The target was a DUF1310 family protein from Streptococcus: MKLFLWILVGFLFFNSLSDRKKVKQLQARVKKLQKTTKGENQMSVLLKELIGSKAKIRFDEEFSIAYEYTILAVDEEWVKISRELANGEIETKLVRVDNIIDLSF

The starting antibody Fv (each chain numbered sequentially; H: and L: mark heavy and light residues, and target residues have no prefix): VH: EVQLVQSGAEVKKPGESLKISCKGSGYGLNDLVIGWVRQMPGKGLEWMGLIDVQESVTEYSPSFQGQVTISADKSITTAYLQWSSLKASDTAMYYCARVYRKRGGALDSWGQGTLVTVSS VL: DIVMTQTPLSSPVTLGQPASISCRSSQSFSSEKSLRYLSWLQQRPGQPPRLLIYEVSKRFSGVPDRFSGSGAGTDFTLKISRVEAEDVGVYYCMQTLQYPLTFGGGTKVEIK

A model of the two together, with the target as the first chain:
């Protein structure tokens, strides 16, 4: 039992380090794509890898702040996101992928 | 129409803490975003960072990350800029300004400025 | 970071004559949407800055029509058609396209 838990903890820790490297690679790819207007299709592929995760997202809807959202679903054109507002309400919205101008996680 | 009133001038010694304020009044305060701008004597404007006053969400310029703390009290519609340990190089005029979302984030309302002097 | 480079550093101008201030960004404002993130500020001597122009070319409320903005890509211009004494001060371009937000270095307009 204890040995199996230590093996499991080691496996989860190793996967966490791998996930952090993957996150850094994704962040670099996102930053590169944000420099071009032709990155929208590639952005949706990257966003699919983030489903269930939180990311700071800034949209091209006048001037938006990079709020933290949970990514719920993604297709080629749209991303479904949610966040908890300061008043406790849940904001859920569907936003076009091509409106993302800043993404970090 | 938003008006921004800053706290008064400060004379401090190196190593002291300081918290300066920017209070918003008028209409449209529910979506207030406050940016902080430094102007060293005889120099240009430097972006320090911003805060969404209602949501308490901040963004810092990398040059100021870890050097200052930006905070807000939404109950009195006030943003703050804070140092835990002032340096002589922190001597400057500090402005707050509204970052107006509907004008591309343009700084459309400015406080009067807070002069901070740090000398031994 | 996007670097905003202003020229000239100083612009002494005879009263009633035009002035032109250039701002060049280190990254292109390549889409129509990105043009909304360029603004101009004026700082008169001893005063806080004030907004003149937003979204490249839109005059802010109370700004005289002698001020105009234009540009695209990396190159943006503020023009004052006939400089008045009250126009003395330092002018800054500002980008709000990417964090961190950045200002140009400033252009001082003076009366000769």
């Amino acid at each position: 039992m204890k040995l199996f838990l230590w093996i499991l903890v080691g496996f989860l820790f190793f996967n966490s380090l791998s996930d952090r490297k993957k996150v850094k690679q994704l962040q670099a790819r996102v930053k590169k794509l944000q420099k071009t207007t032709k990155g929208e299709n590639q952005m949706s592929v990257l966003l699919k890898e983030l489903i269930g995760s939180k990311a700071k997202i800034r949209f091209d809807e006048e001037f938006s702040i990079a709020y933290e959202y949970t990514i719920l679903a993604v297709d080629e054109e749209w991303v479904k996101i949610s966040r908890e507002l300061a008043n406790g309400e849940i904001e859920t919205k569907l936003v076009r992928v091509d409106n993302i101008i800043d993404l970090s996680f | 129409e938003v008006q921004l009133v800053q706290s008064g001038a400060e004379v401090k010694k190196p190593g002291e803490s300081l918290k300066i304020s920017c209070k918003g009044s008028g209409y449209g305060l529910n979506d207030l975003v406050i940016g902080w701008v430094r102007q060293m004597p005889g120099k240009g404007l430097e972006w320090m960072g911003l805060i969404d006053v209602q949501e308490s969400v901040t963004e810092y310029s990398p040059s100021f990350q870890g050097q200052v703390t930006i905070s807000a009290d939404k109950s009195i519609t006030t943003a703050y800029l804070q140092w835990s340990s002032l340096k002589a190089s922190d001597t400057a005029m500090y402005y707050c300004a509204r970052v107006y979302r509907k004008r591309g984030g343009a700084l459309d309302s400015w406080g009067q400025g807070t002069l901070v002097t740090v000398s031994s | 970071d996007i670097v905003m480079t202003q020229t000239p550093l100083s612009s002494p101008v005879t009263l009633g004559q035009p002035a032109s201030i250039s701002c060049r960004s280190s990254q292109s404002f390549s889409s129509e949407k990105s043009l909304r993130y360029l603004s101009w500020l004026q700082q008169r001597p001893g005063q806080p800055p004030r907004l003149l122009i937003y979204e490249v070319s839109k005059r802010f409320s109370g700004v005289p029509d002698r001020f105009s903005g234009s540009g695209a890509g990396t190159d943006f211009t503020l023009k004052i058609s006939r400089v008045e004494a009250e126009d003395v001060g330092v002018y800054y371009c500002m980008q709000t396209l990417q964090y961190p937000l950045t200002f140009g270095g400033g252009t001082k307009v003076e009366i000769k």

All structures here, and every gain, loss or tie, were computed rather than measured.

## Variant 1

H:V99I, in CDR-H3, scored level with the starting sequence and was not kept. Valine and isoleucine both lay against target F63, so the extra methyl group seemed to be tolerated without adding anything.

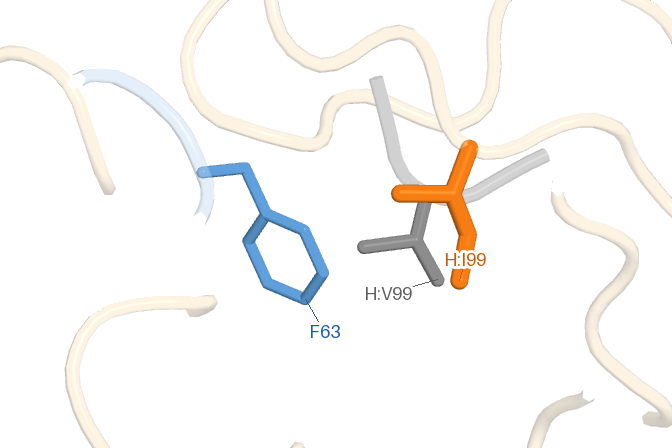
H:V99I beside target F63, with the old side chain gray, the new one orange and the target blue. These views use one predicted model apiece and draw its polar contacts as dashes; the description keeps to bonds found in a majority of the models.

## Variant 2

L:S30L, in CDR-L1, left predicted affinity essentially unchanged. Neither serine nor leucine held a lasting contact with the target, and the parent sequence stood.

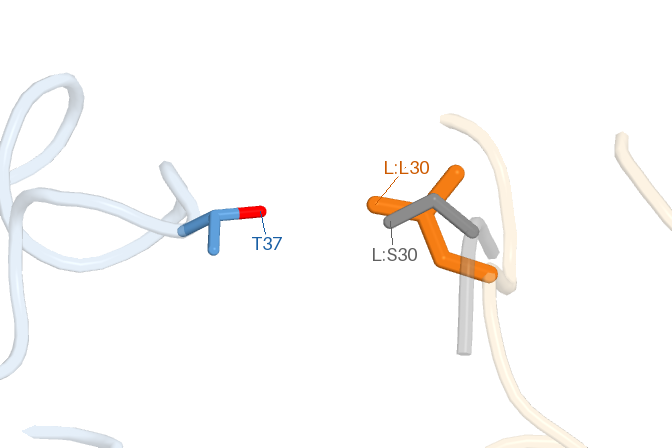
L:S30L, shown with target T37.

## Variant 3

H:E55K + H:R101F + L:L97Y + L:Y99R scored far below the parent sequence. Previously, H:E55 in CDR-H2 had formed a salt bridge with target R83, and H:R101 in CDR-H3 had hydrogen-bonded to F63 and Y67. In CDR-L3, the L:L97 backbone had bonded to R58 while L:Y99 rested on F63.

The variant could not be placed reliably on the target. A lysine facing R83 may have been repelled, but no swap could be blamed alone.

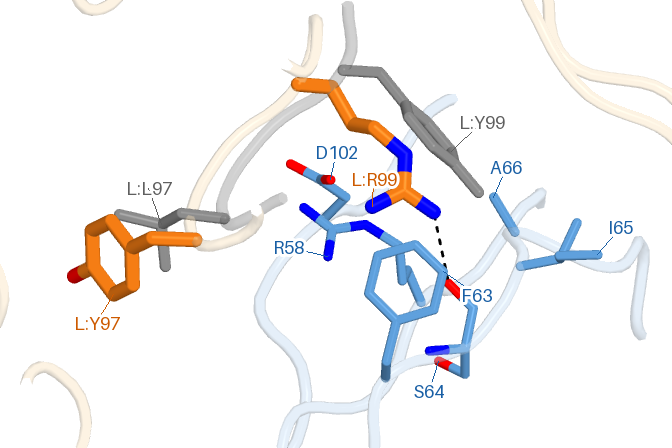
L:Y99R + L:L97Y with target R58, F63 to A66, and D102.

## Variant 4

With H:R101F alone, predicted affinity fell. Phenylalanine lay against target E62 and F63, but the hydrogen bonds to Y67 and the F63 backbone disappeared, and H:L50 lost touch with F63. Nonpolar contact apparently did not replace the polar bonds at this position.

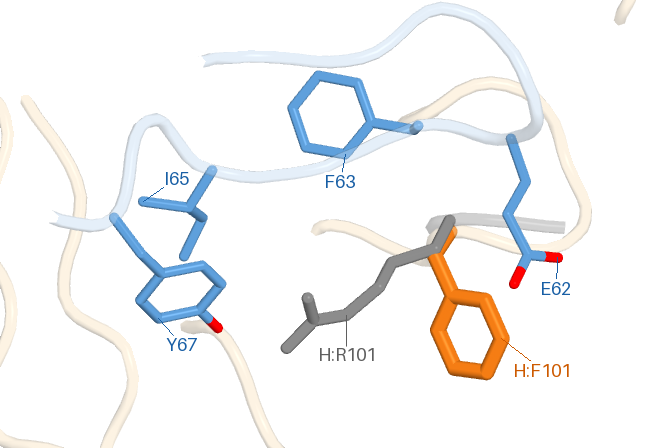
H:R101F among target E62, F63, I65 and Y67.

## Variant 5

L:L97I tied with the parent sequence and was dropped. Both residues bonded to target R58 through their backbone, which probably made the change in side-chain branching unimportant.

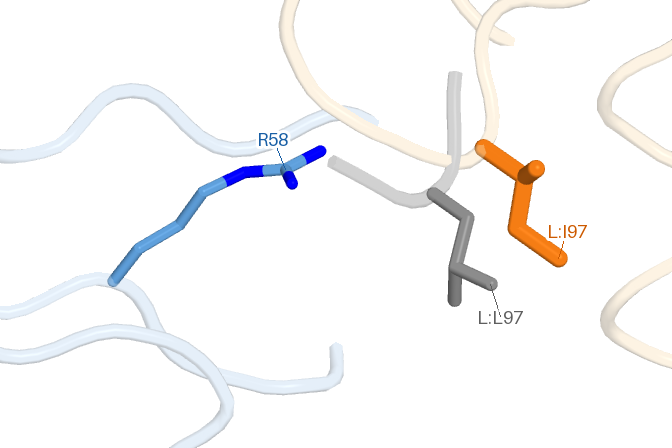
L:L97I beside target R58.

## Variant 6

H:V99I + L:Y37R + L:Q98N was superior by the score and became the parent sequence. In CDR-L1, L:Y37 had touched target E62 and F63 and bonded to the E62 backbone. Arginine kept the E62 contacts and added a hydrogen bond to the E61 backbone and a salt bridge with D60, while nearby L:R36 paired with E62. H:I99 still met F63, and L:N98 only grazed R58, as glutamine had.

The backbone bonds from H:R101 to F63 and from L:L97 to R58 were lost. Positive charge plausibly suited this acidic loop, although arginine's contribution was not isolated.

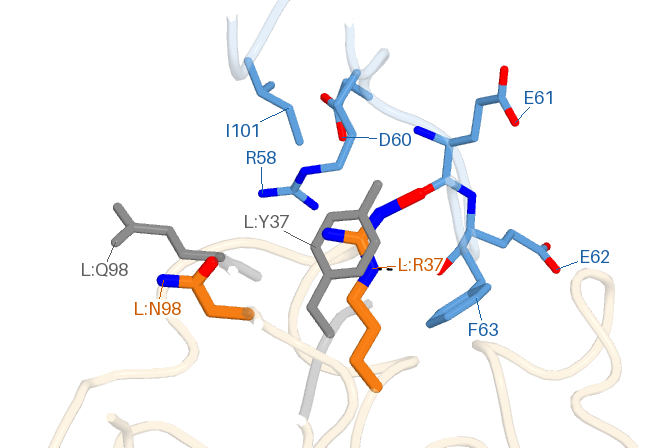
L:Y37R + L:Q98N with target R58 and D60 to F63.

## Variant 7

H:I99V + H:Y100D + L:R37Y scored about the same as the new parent sequence, which was retained. The restored tyrosine gave up the D60 salt bridge but bonded to the backbones of target E61 and E62. H:V99 stayed on F63, H:R101 gained contact with I65, and neither residue at H:100 engaged the target steadily. This tie cautioned against crediting the preceding gain to arginine alone.

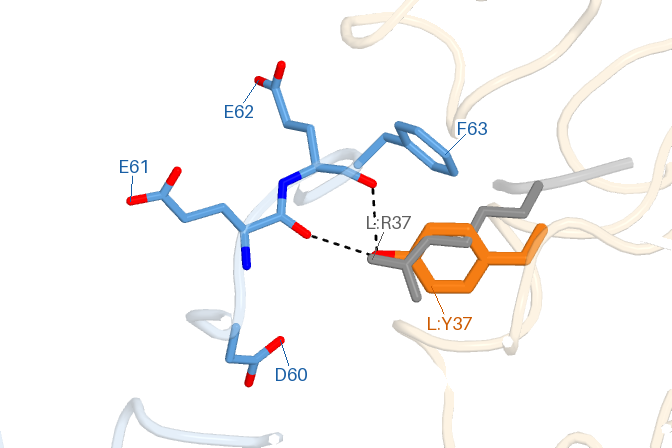
L:R37Y beside target D60, E61, E62 and F63.

## Variant 8

Predicted affinity rose with H:G104Y, and this CDR-H3 swap was carried forward. Glycine had only brushed target E62 and F63, whereas tyrosine settled against E62. Elsewhere, H:E59 gained a salt bridge with R58, H:E55 reached L85, and framework H:K74 bonded to the A86 backbone, although L:R36 and L:R37 lost their salt bridges. The ring probably helped by adding contact surface and adjusting how the Fv sat.

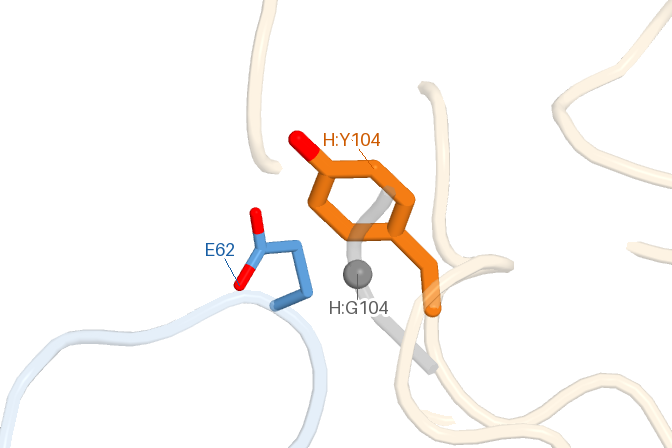
H:G104Y beside target E62.

## Variant 9

H:L50I + H:E55D + H:E59A + H:Y104T was far inferior by the score. In the parent sequence, H:L50 in CDR-H2 had covered target F63 and I65, the two glutamates had paired with R83 and R58, and H:Y104 had met E62. No dependable arrangement emerged for the variant. Shortening one acid and removing the other may have disrupted both salt bridges, though the other swaps could also have contributed.

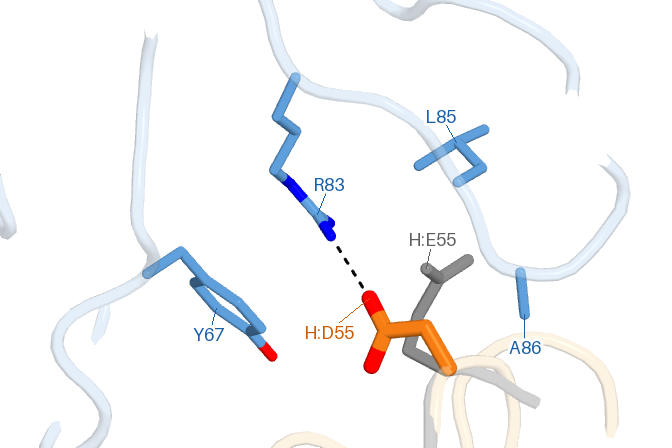
H:E55D with target Y67, R83, L85 and A86.

## Variant 10

H:I99V + H:Y104G + L:E32S + L:Y99F scored below the parent sequence. Glycine gave up the contact with target E62, and the H:E59–R58, H:K74–A86 and H:R101–E61 links vanished. L:F99 touched R58 and F63 but, lacking a hydroxyl, lost tyrosine's bond to the S64 backbone. H:V99 kept F63, and L:32 had no lasting contact either way. Undoing H:G104Y was a likely contributor.

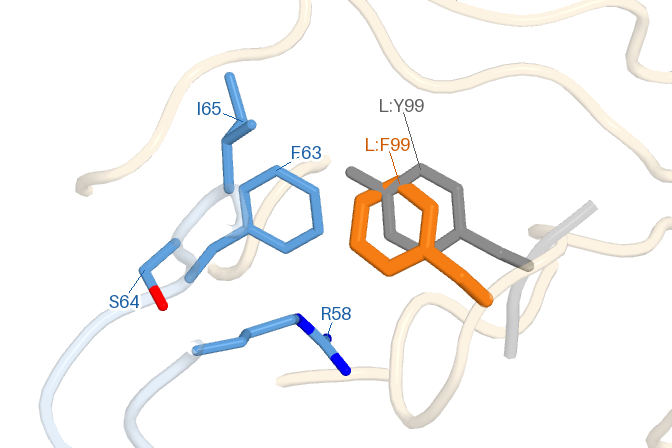
L:Y99F with target R58, F63, S64 and I65.

## Variant 11

Predicted affinity fell steeply with H:D52L + H:Y104S + H:G105L. H:D52 in CDR-H2 had hydrogen-bonded to target Y67, H:Y104 had leaned on E62, and H:G105 had skimmed F63. The modelled complex was too uncertain to show new contacts. Loss of a polar partner for Y67, loss of the ring and crowding near F63 were all possible causes.

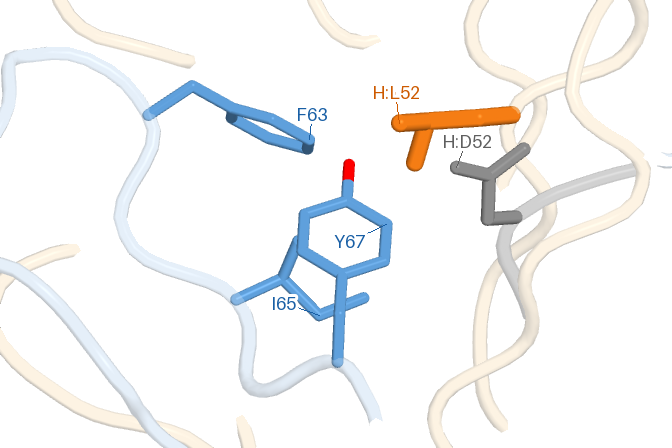
H:D52L with target F63, I65 and Y67.

## Variant 12

H:L50W + H:R101I + H:Y104N scored far below the parent sequence. Tryptophan scarcely reached target I65, where leucine had fitted against both F63 and I65. H:I101 preserved the nonpolar contacts but lost arginine's salt bridge with E61 and hydrogen bond to Y67, while H:N104 still met E62. The H:K74–A86 bond also went, and L:R37 replaced L:K33 as the partner of D60. Excess bulk at H:50 and lost polarity at H:101 were plausible explanations.

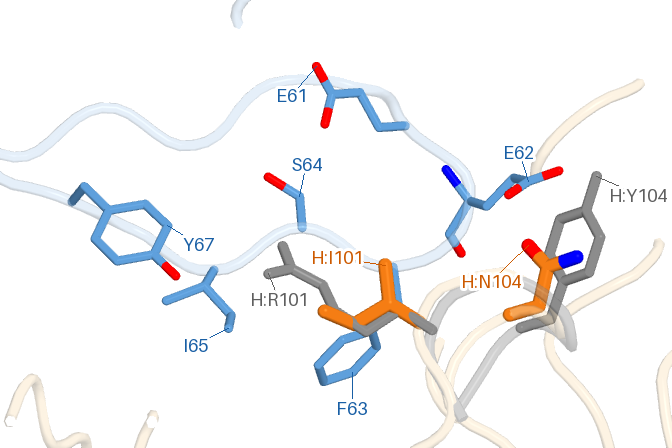
H:R101I + H:Y104N with target E61 to I65 and Y67.

## Variant 13

By the score, H:I99V + H:Y104G + L:L38F + L:K58N was inferior to the parent sequence. Neither light-chain position engaged the target steadily before or after, and H:V99 stayed on F63. Glycine only grazed E62 and F63, and the links to R58, A86 and E61 broke as in variant 10. L:R37 regained D60, but L:E55 came near the like-charged E62. The repeated pattern again suggested that H:Y104 supported contacts beyond its own.

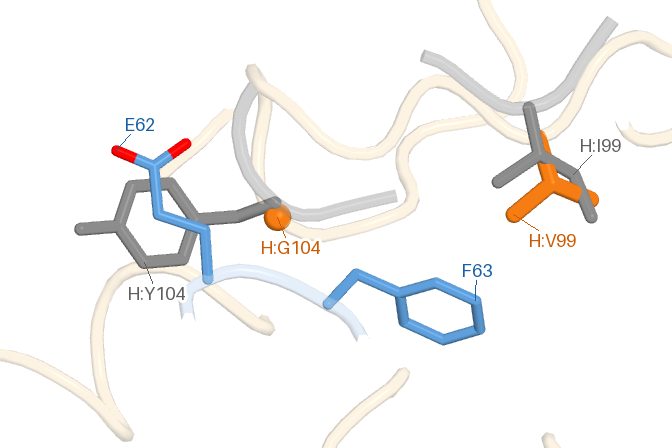
H:Y104G + H:I99V beside target E62 and F63.

## Variant 14

H:R101K + H:G105R + L:Y99L lowered predicted affinity. Lysine kept the bond to target Y67 but lost arginine's contacts with E61, F63 and I65, suggesting that charge alone could not stand in for the broad guanidinium group. H:R105 found no steady partner, and L:L99 lost the R58 contact and S64 hydrogen bond. H:K74 also released A86, while H:A106 gained F63 and L:R37 gained D60.

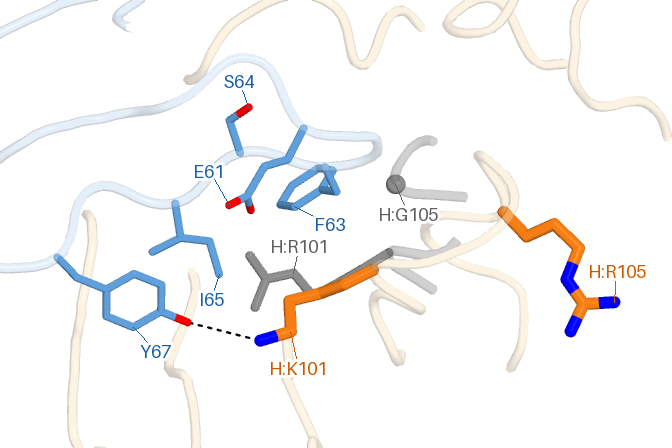
H:R101K + H:G105R with target E61, F63, S64, I65 and Y67.

## Variant 15

H:D31G + L:S30L + L:V56A + L:Y99I scored above the parent sequence and was kept. The first three positions, in CDR-H1, CDR-L1 and CDR-L2, had no persistent target contact before or after. L:I99 only brushed R58 and F63, where tyrosine had rested on R58 and bonded to the S64 backbone. These contacts did not explain the gain.

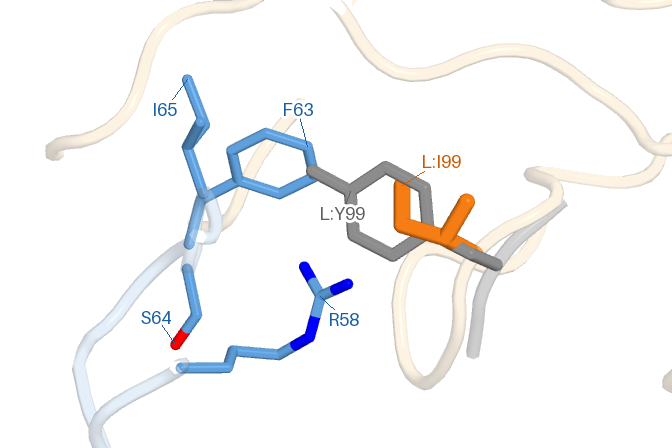
L:Y99I with target R58, F63, S64 and I65.

## The resulting design

Variant 15 was the best overall and scored far above the start, with a confidently modelled interface. It carried H:D31G + H:V99I + H:G104Y + L:S30L + L:Y37R + L:V56A + L:Q98N + L:Y99I.

Its sequence was: VH: EVQLVQSGAEVKKPGESLKISCKGSGYGLNGLVIGWVRQMPGKGLEWMGLIDVQESVTEYSPSFQGQVTISADKSITTAYLQWSSLKASDTAMYYCARIYRKRYGALDSWGQGTLVTVSS VL: DIVMTQTPLSSPVTLGQPASISCRSSQSFLSEKSLRRLSWLQQRPGQPPRLLIYEASKRFSGVPDRFSGSGAGTDFTLKISRVEAEDVGVYYCMQTLNIPLTFGGGTKVEIK

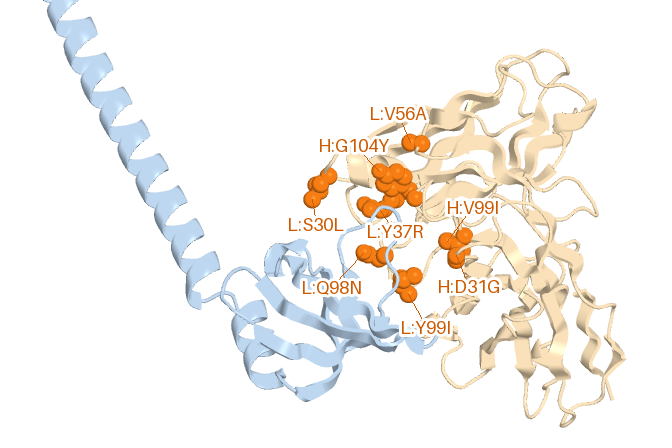
The final complex, with the target pale blue, the binder pale orange and side chains that differ from the start as orange spheres.

The predictions favored a nonpolar seat for target F63 and I65, built from the moderately sized H:V33, H:L50, H:I99, L:T96 and L:L101. Around it they favored complementary charges: H:E55 and H:E59 facing R83 and R58, and L:K33 and H:R101 facing D60 and E61. H:D52 supplied a hydrogen bond to Y67, and either arginine or tyrosine at L:37 bonded to the backbone of the acidic loop.

Single swaps gave the clearest preferences: arginine over phenylalanine at H:101, and tyrosine over glycine at H:104. Combined swaps argued, less directly, against other replacements at those two sites, against altering the CDR-H2 acids, and against adding bulk at H:50 or H:105.